User: The target is a PilZ domain-containing protein.

Target sequence: MPVVKLFYPGDKKLKSIQRRNFFRVLLTVKAVIESEQEQQDVMEIMTKNISAGGIAGSFHHSLLFNEKDSVVVRLSLPNREGALQHLELKGEVVRITDPTSCKVGQLSIKFMDMEKQTKEMMIRYTLKRQIDLRRKGLL

Starting minibinder: NDEEIFDILYRMLNILQQAHDEYEEENEEEDEESERIYRAYMATMDYLFDMAERVFDRMDAAAAQ

This is the structural model for those sequences.
């Protein structure tokens, strides 16, 4: 893979450097996060990026979740024409940072137990979305 | 086949994105070298995405039949 040689000297380092399994697209959408244990605990966030492996985003509300919490993520993903595809995905909180008076809170969730078909759809969606943004000059 | 080509392209895109993210995290200076590396990154990403788009078009056309 010639492109990898541009950024990494030596073959052996390449094996230890790859830590990300899924391409991330910078996409702002609304996500609703529900606790699996306390179903009244619901948080709305706006994403910063989406991949087939998870989401990252920010929030302004009081903290309702902790790291390692099991959650359900509800996404409404726009297609090229603006129509919404609704998804419900199981996840686990990987990182959460409390908001302060000066900073918004940060939340990262990894998806769990995703069906093969859903994973393939998310991979294709994120890449098609990136292709569309590049074509429109927004990247 | 197209699915295998897609898997290869996806892996390359993911590796390149991660490599460049790590480069930017370690090299915050915006000098002539960082500009050259960014341009190479963007050109390579454009090339890979052009290929990925063609693969998607073929796969979508096959699925519609």
């Amino acid at each position: 893979m010639p492109v990898v040689k541009l950024f990494y000297p030596g073959d052996k380092k390449l094996k230890s450097i790859q830590r990300r399994n899924f391409f991330r697209v910078l996409l702002t959408v609304k996500a609703v996060i529900e606790s699996e244990q306390e179903q009244q605990d619901v948080m709305e966030i706006m994403t910063k990026n989406i991949s087939a492996g998870g989401i990252a985003g920010s929030f302004h509300h009081s903290l309702l979740f902790n790291e390692k919490d099991s959650v359900v993520v509800r996404l409404s993903l726009p297609n090229r024409e603006g129509a919404l595809q609704h998804l419900e995905l199981k996840g686990e909180v990987v990182r959460i940072t409390d908001p302060t008076s000066c900073k918004v809170g940060q939340l990262s969730i990894k998806f769990m137990d995703m069906e093969k078909q859903t994973k393939e759809m998310m991979i294709r969606y994120t890449l098609k979305r990136q292709i569309d943004l590049r074509r429109k000059g927004l990247l | 086949n197209d699915e295998e080509i897609f898997d290869i392209l996806y892996r390359m895109l993911n590796i390149l994105q991660q490599a460049h993210d790590e480069y930017e995290e370690e090299n915050e200076e915006e000098d002539e070298e960082s500009e050259r590396i960014y341009r190479a990154y963007m050109a390579t990403m454009d090339y890979l995405f052009d290929m990925a788009e063609r693969v998607f078009d073929r796969m979508d056309a096959a699925a519609a039949q």

Reply: All structures and outcomes here come from comparing computed predictions, not from measurements.

User: The first mutant has asparagine in place of binder Gln18, which touches target Gln18 and Arg19 and hydrogen-bonds to the backbone of Ile17, Arg19 and Arg20. Is it a better binder than the starting design?

Reply: Yes, it is predicted to be better, and becomes the reference for further mutations. Asn18 keeps the bond to target Arg20 and adds one to Arg24, while binder Tyr23 settles against target Tyr8 and Pro9. The shorter amide may fit this loop more comfortably.

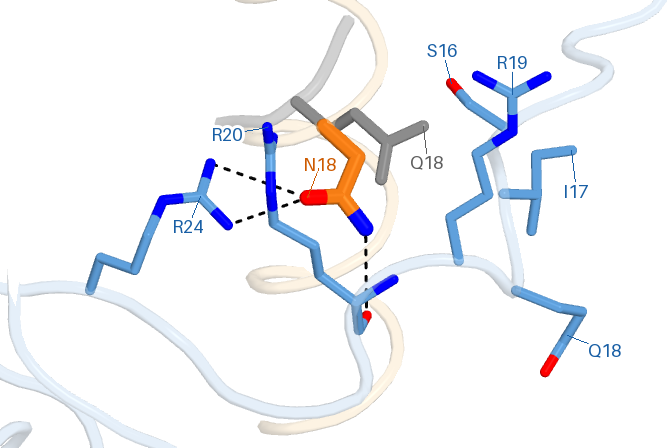
Asparagine (orange) in place of binder Gln18 (gray), with target residues including Arg19, Arg20 and Arg24 in blue. Here and below, any dashes link polar atoms that lie close in one sampled model; the text goes by what most predictions agree on, which may be fewer bonds.

User: Binder Asn14 contacts the target's Arg20 to Phe22 loop, with backbone hydrogen bonds, and Phe56 lies against target Arg124, Leu127, Lys128 and Ile131. Will the target be bound less tightly with threonine in place of Asn14 and glutamine in place of Phe56?

Reply: Yes, less tightly in the prediction. The binder shifts, Thr14 bonds to the backbone of target Phe23, and Gln56 touches only target Lys128. Lost hydrophobic cover is a plausible cause, though neither mutation is isolated.

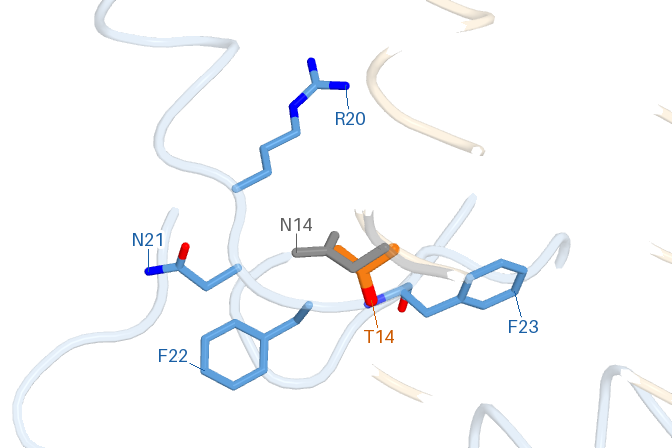
Threonine in place of Asn14 near target Arg20 to Phe23, with the old binder laid onto the new pose.

User: Binder Tyr41 only grazes target Tyr8. Gain, loss or no change from isoleucine in its place?

Reply: No real change is predicted, so the reference stays. Ile41 makes no lasting contact, and binder Ala19 and His20 lose theirs with target Tyr8, apparently at little cost.

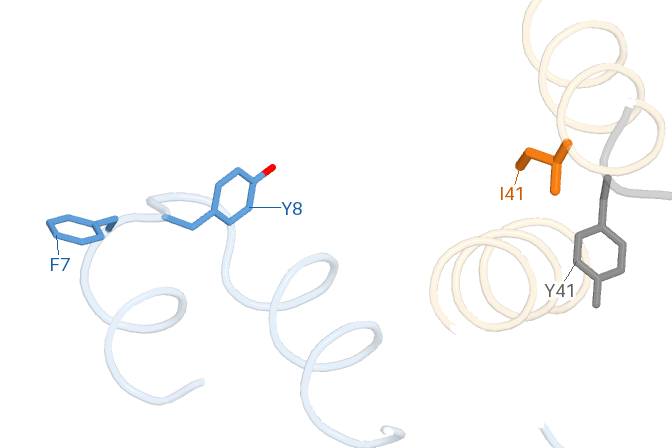
Isoleucine in place of Tyr41, with target Phe7 and Tyr8.

User: Binder Asp60 forms a salt bridge with target Lys128. Would tyrosine in its place help or hurt?

Reply: It is predicted to hurt badly. Tyr60 finds no steady partner, and binder Phe6, Leu13 and Ala19 each lose a contact. The charge pair probably anchors this end of the second helix.

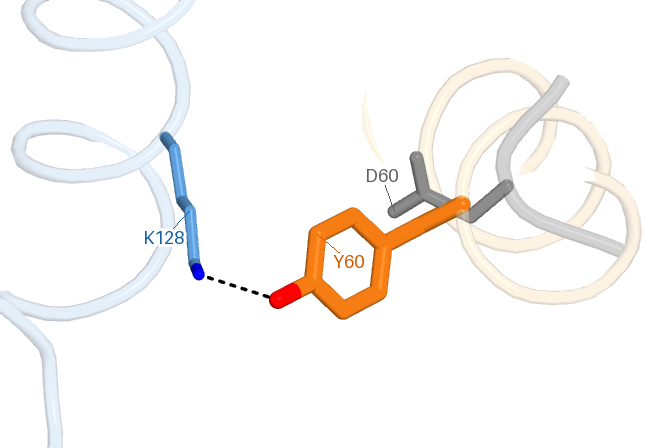
Tyrosine in place of Asp60, with target Lys128.

User: Binder Phe49 rests against target Phe23, Leu127, Gln130, Ile131 and Arg134. Might a mutant with leucine in its place bind more poorly?

Reply: No, it is expected to bind better, and becomes the reference. Leu49 touches only target Gln130 and Ile131, while binder Asp60 gains a salt bridge to target Arg124. Contacts are also lost elsewhere, so the gain has no clear explanation.

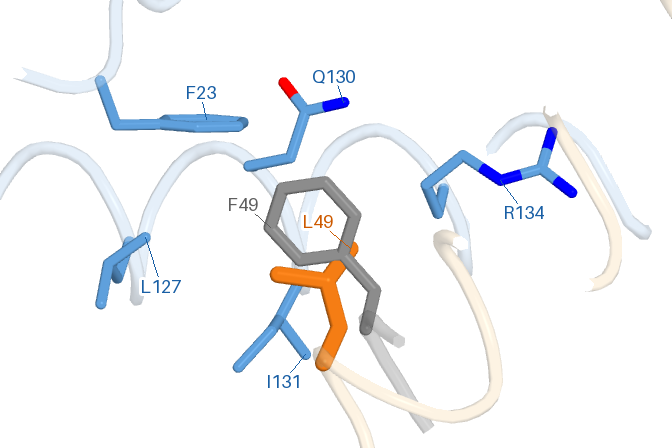
Leucine in place of Phe49, with target Phe23, Leu127, Gln130, Ile131 and Arg134.

User: Would lysine in place of that Leu49, beside target Gln130 and Ile131, leave the binder binding any differently?

Reply: Yes, far more weakly, by prediction. No reliable pose emerges, so new contacts cannot be described. A positive charge probably sits poorly on this largely hydrophobic patch near target Arg134.

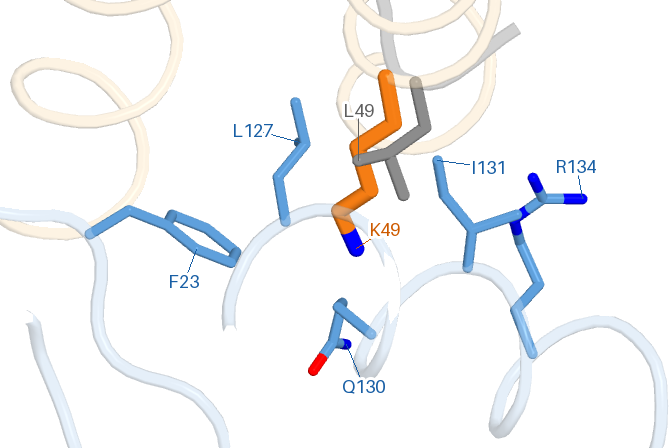
Lysine in place of Leu49, with target Gln130, Ile131 and Arg134.

User: Binder Glu53 touches target Ile131 and pairs with Arg135. Does leucine in its place make a better binder?

Reply: No, the prediction is a poorer one. Leu53 still touches target Ile131, but the salt bridge disappears and the binder shifts, suggesting that the charge matters.

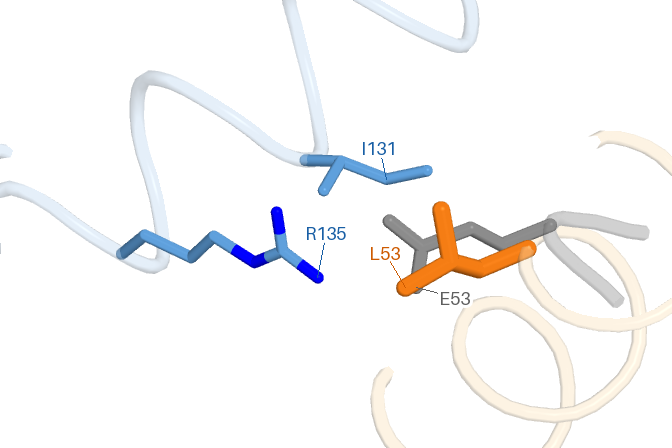
Leucine in place of Glu53, with target Ile131 and Arg135.

User: Binder Asn14 bonds to the backbone of target Arg20 and Asn21, and binder Met42 leans on target Arg134. Will binding be less tight with histidine in place of Asn14 and aspartate in place of Met42?

Reply: No, it is modelled as about equally tight, and the reference stays. His14 keeps the bond to target Asn21 and touches Phe22 and Phe23, while Asp42 forms a salt bridge with target Arg134. Both mutations may be neutral, or they may cancel.

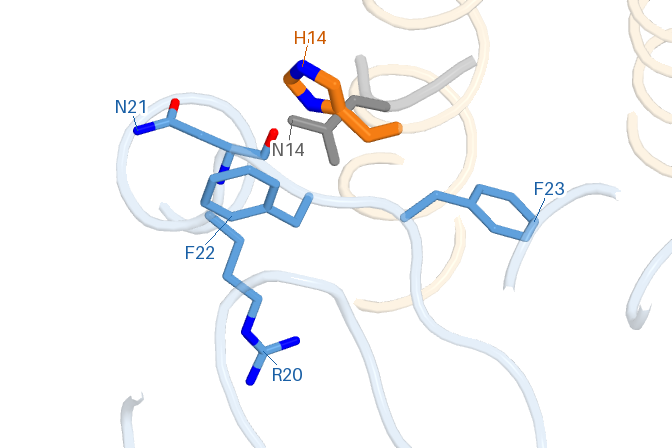
Histidine in place of Asn14, with target Arg20 to Phe23.

User: Binder Tyr41 has no steady target contact in this reference. Gain, loss or no change from glutamine in its place?

Reply: A predicted loss. Gln41 has no partner either, yet the binder moves, and its Asn14 trades a backbone bond with target Arg20 for one with Phe23. Contacts at position 41 do not explain this.

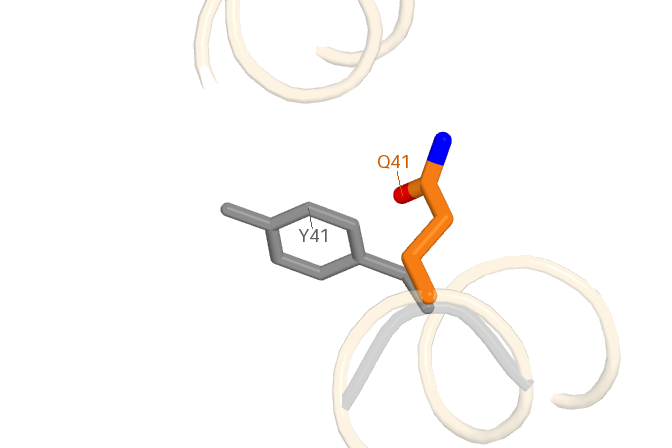
Glutamine in place of Tyr41, with the old binder laid onto the new pose and no target residue close enough to draw.

User: Binder Tyr10 nestles among target Phe22, Phe23, Ile123 and Leu127 and bonds to the Phe23 backbone, while binder Ala40 brushes target Val4. Would tryptophan in place of Tyr10 and methionine in place of Ala40 help or hurt?

Reply: They hurt greatly in the prediction. Trp10 reaches target Thr126 but loses Phe22 and the backbone bond, and Met40 meets target Phe7. Losing the tyrosine hydroxyl may be responsible, but this pair alone cannot show that.

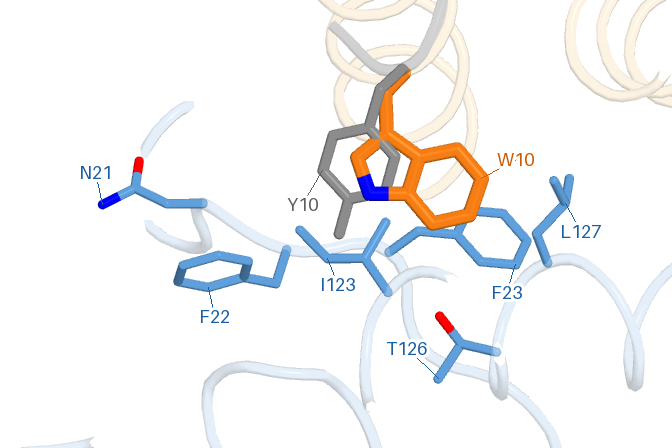
Tryptophan in place of Tyr10, with target Phe22, Phe23, Ile123, Thr126 and Leu127.

User: Binder Phe6 shares target Ile123 and Leu127 with that same tyrosine. Might tyrosine in place of Phe6 and lysine in place of Tyr10 give poorer binding?

Reply: Yes, poorer binding is expected. In a shifted pose, Tyr6 hydrogen-bonds to target Glu120 and Lys10 forms a salt bridge with it. These polar links seem not to replace the lost aromatic packing and backbone bond.

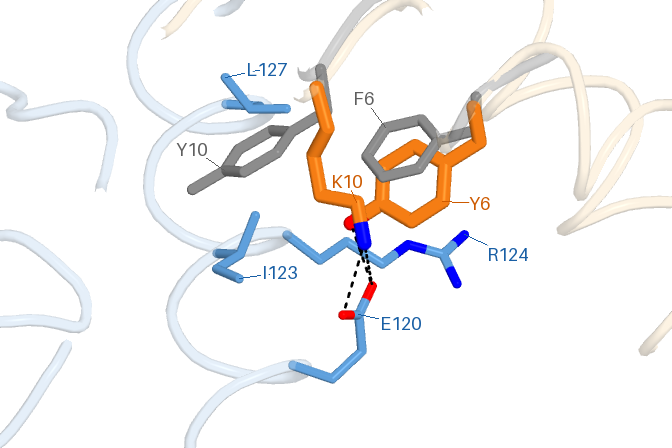
Lysine in place of Tyr10 and tyrosine in place of Phe6 near target Glu120, Ile123 and Leu127, with the old binder laid onto the new pose.

User: Binder Ala19 and Tyr23 both touch target Tyr8. Would tyrosine in place of Ala19 and isoleucine in place of Tyr23 alter binding?

Reply: Yes, it is computed to be weaker. The pose changes, and Tyr19 contacts target Leu6, Phe7, Pro9 and Ile17, while Ile23 hardly reaches Pro9. Neither holds target Tyr8, which may outweigh the new contacts.

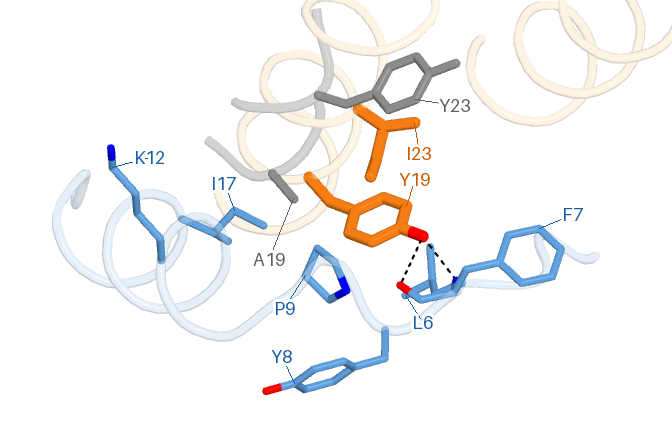
Tyrosine in place of Ala19 and isoleucine in place of Tyr23, with target Leu6 to Pro9 and Ile17.

User: What about tryptophan alone in place of Tyr10, the binder residue bonded to the backbone of target Phe23? Is that better than the reference?

Reply: No, it is predicted to be far poorer. Trp10 again gains target Thr126 and loses Phe22 and the backbone bond, so the damage does not require Met40. The site appears to suit tyrosine's size and hydroxyl.

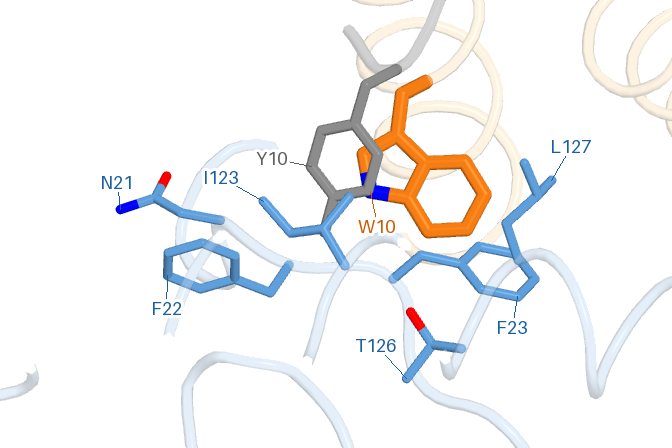
Tryptophan in place of Tyr10, with target Asn21 to Phe23, Ile123, Thr126 and Leu127.

User: Binder Asn14 bonds to the target loop's backbone, while Glu22 has no lasting contact. Will the target be held less tightly with alanine in place of Asn14 and aspartate in place of Glu22?

Reply: Yes, less tightly, as modelled. Ala14 touches target Asn21, Phe22 and Phe23 without hydrogen bonds, Asp22 stays unengaged, and the binder shifts. Alanine may be too small to repay the lost bonds through packing, though Asp22 could contribute.

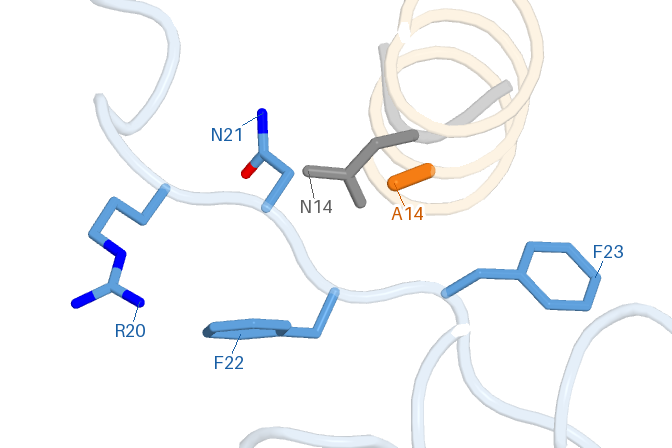
Alanine in place of Asn14, with target Arg20 to Phe23.

User: Gain, loss or no change from histidine in place of Glu53, the binder's partner for target Arg135?

Reply: A large predicted loss. His53 touches target Lys128 and Ile131, but the Arg135 salt bridge goes, as does the one between binder Asp60 and target Lys128. As with leucine, packing seems no substitute for the negative charge.

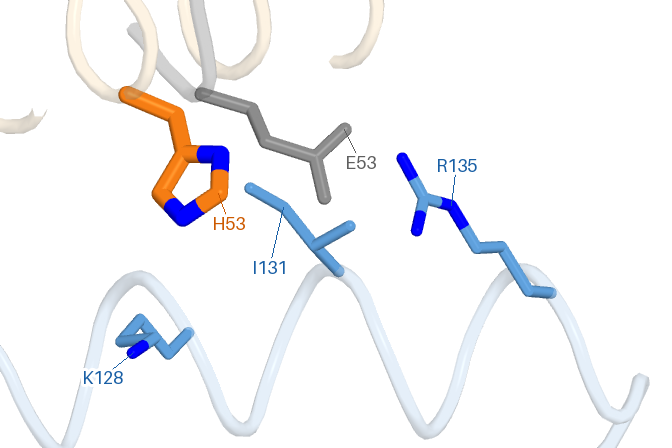
Histidine in place of Glu53, with target Lys128, Ile131 and Arg135.

User: Binder Phe6 sits against target Ile123 and Leu127. Would tryptophan in its place help or hurt?

Reply: Hurt, according to the prediction. Trp6 keeps only target Leu127, perhaps because the larger ring cannot fit against both.

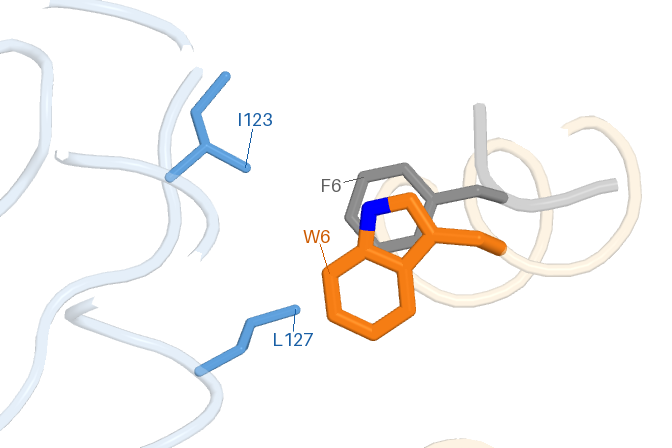
Tryptophan in place of Phe6, with target Ile123 and Leu127.

User: Binder Asn14 bonds to the backbone of target Arg20 and Asn21, and Leu49 touches target Gln130 and Ile131. Might leucine in place of Asn14 and tyrosine in place of Leu49 give poorer binding?

Reply: No, better binding is expected, and both are kept. In a shifted pose, Leu14 lies against target Asn21 and Phe22. Tyr49 covers target Phe23, Leu127, Gln130, Ile131 and Arg134 and hydrogen-bonds to Gln130, while binder Asp50 pairs with target Arg135. Broad packing with a polar anchor may help, but neither mutation can be credited alone.

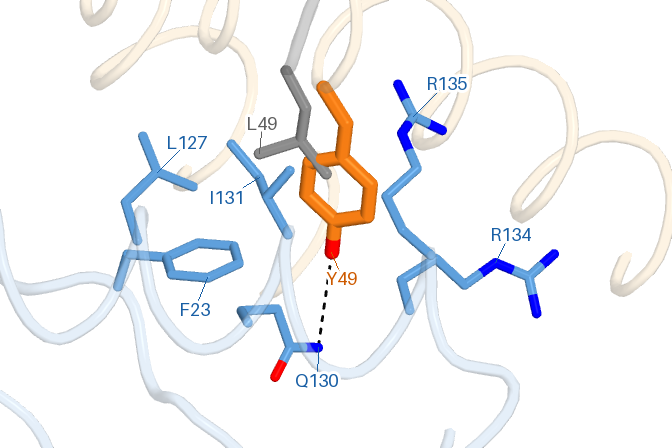
Tyrosine in place of Leu49, with target Phe23, Leu127, Gln130, Ile131, Arg134 and Arg135.

User: Which design is best overall?

Reply: The one carrying Leu14, Asn18 and Tyr49. It has a confidently modelled interface and is predicted to bind far better than the start.

Its sequence: NDEEIFDILYRMLLILQNAHDEYEEENEEEDEESERIYRAYMATMDYLYDMAERVFDRMDAAAAQ

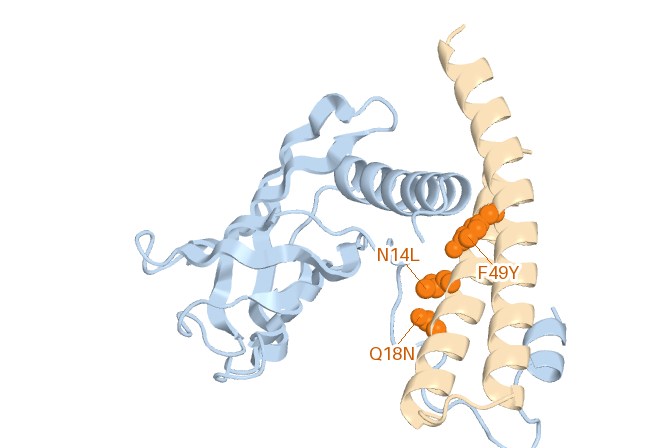
The final complex, with the target pale blue, the binder pale orange and the side chains that differ from the start as orange spheres.

User: What does this target want from a binder?

Reply: The predictions favor covering the target's hydrophobic patch of Phe22, Phe23, Ile123, Leu127 and Ile131, with acidic residues facing its basic rim.

On the binder's first helix, they favor phenylalanine at 6, tyrosine at 10 with its backbone hydrogen bond, asparagine at 18, and keeping Ala19 and Tyr23 against target Tyr8. Position 14 can do without hydrogen bonds, at least as leucine alongside Tyr49. On the second helix, they favor an uncharged packing residue at 49, either leucine or tyrosine together with Leu14, and probably phenylalanine at 56. Binder Glu53 and Asp60 supply the charges for target Arg135 and Lys128.

They disfavor tryptophan at binder position 6 or 10, lysine at 49, glutamine at 41, removing the acid at 53 or 60, and trading the aromatic packing at 6 and 10 for polar contacts.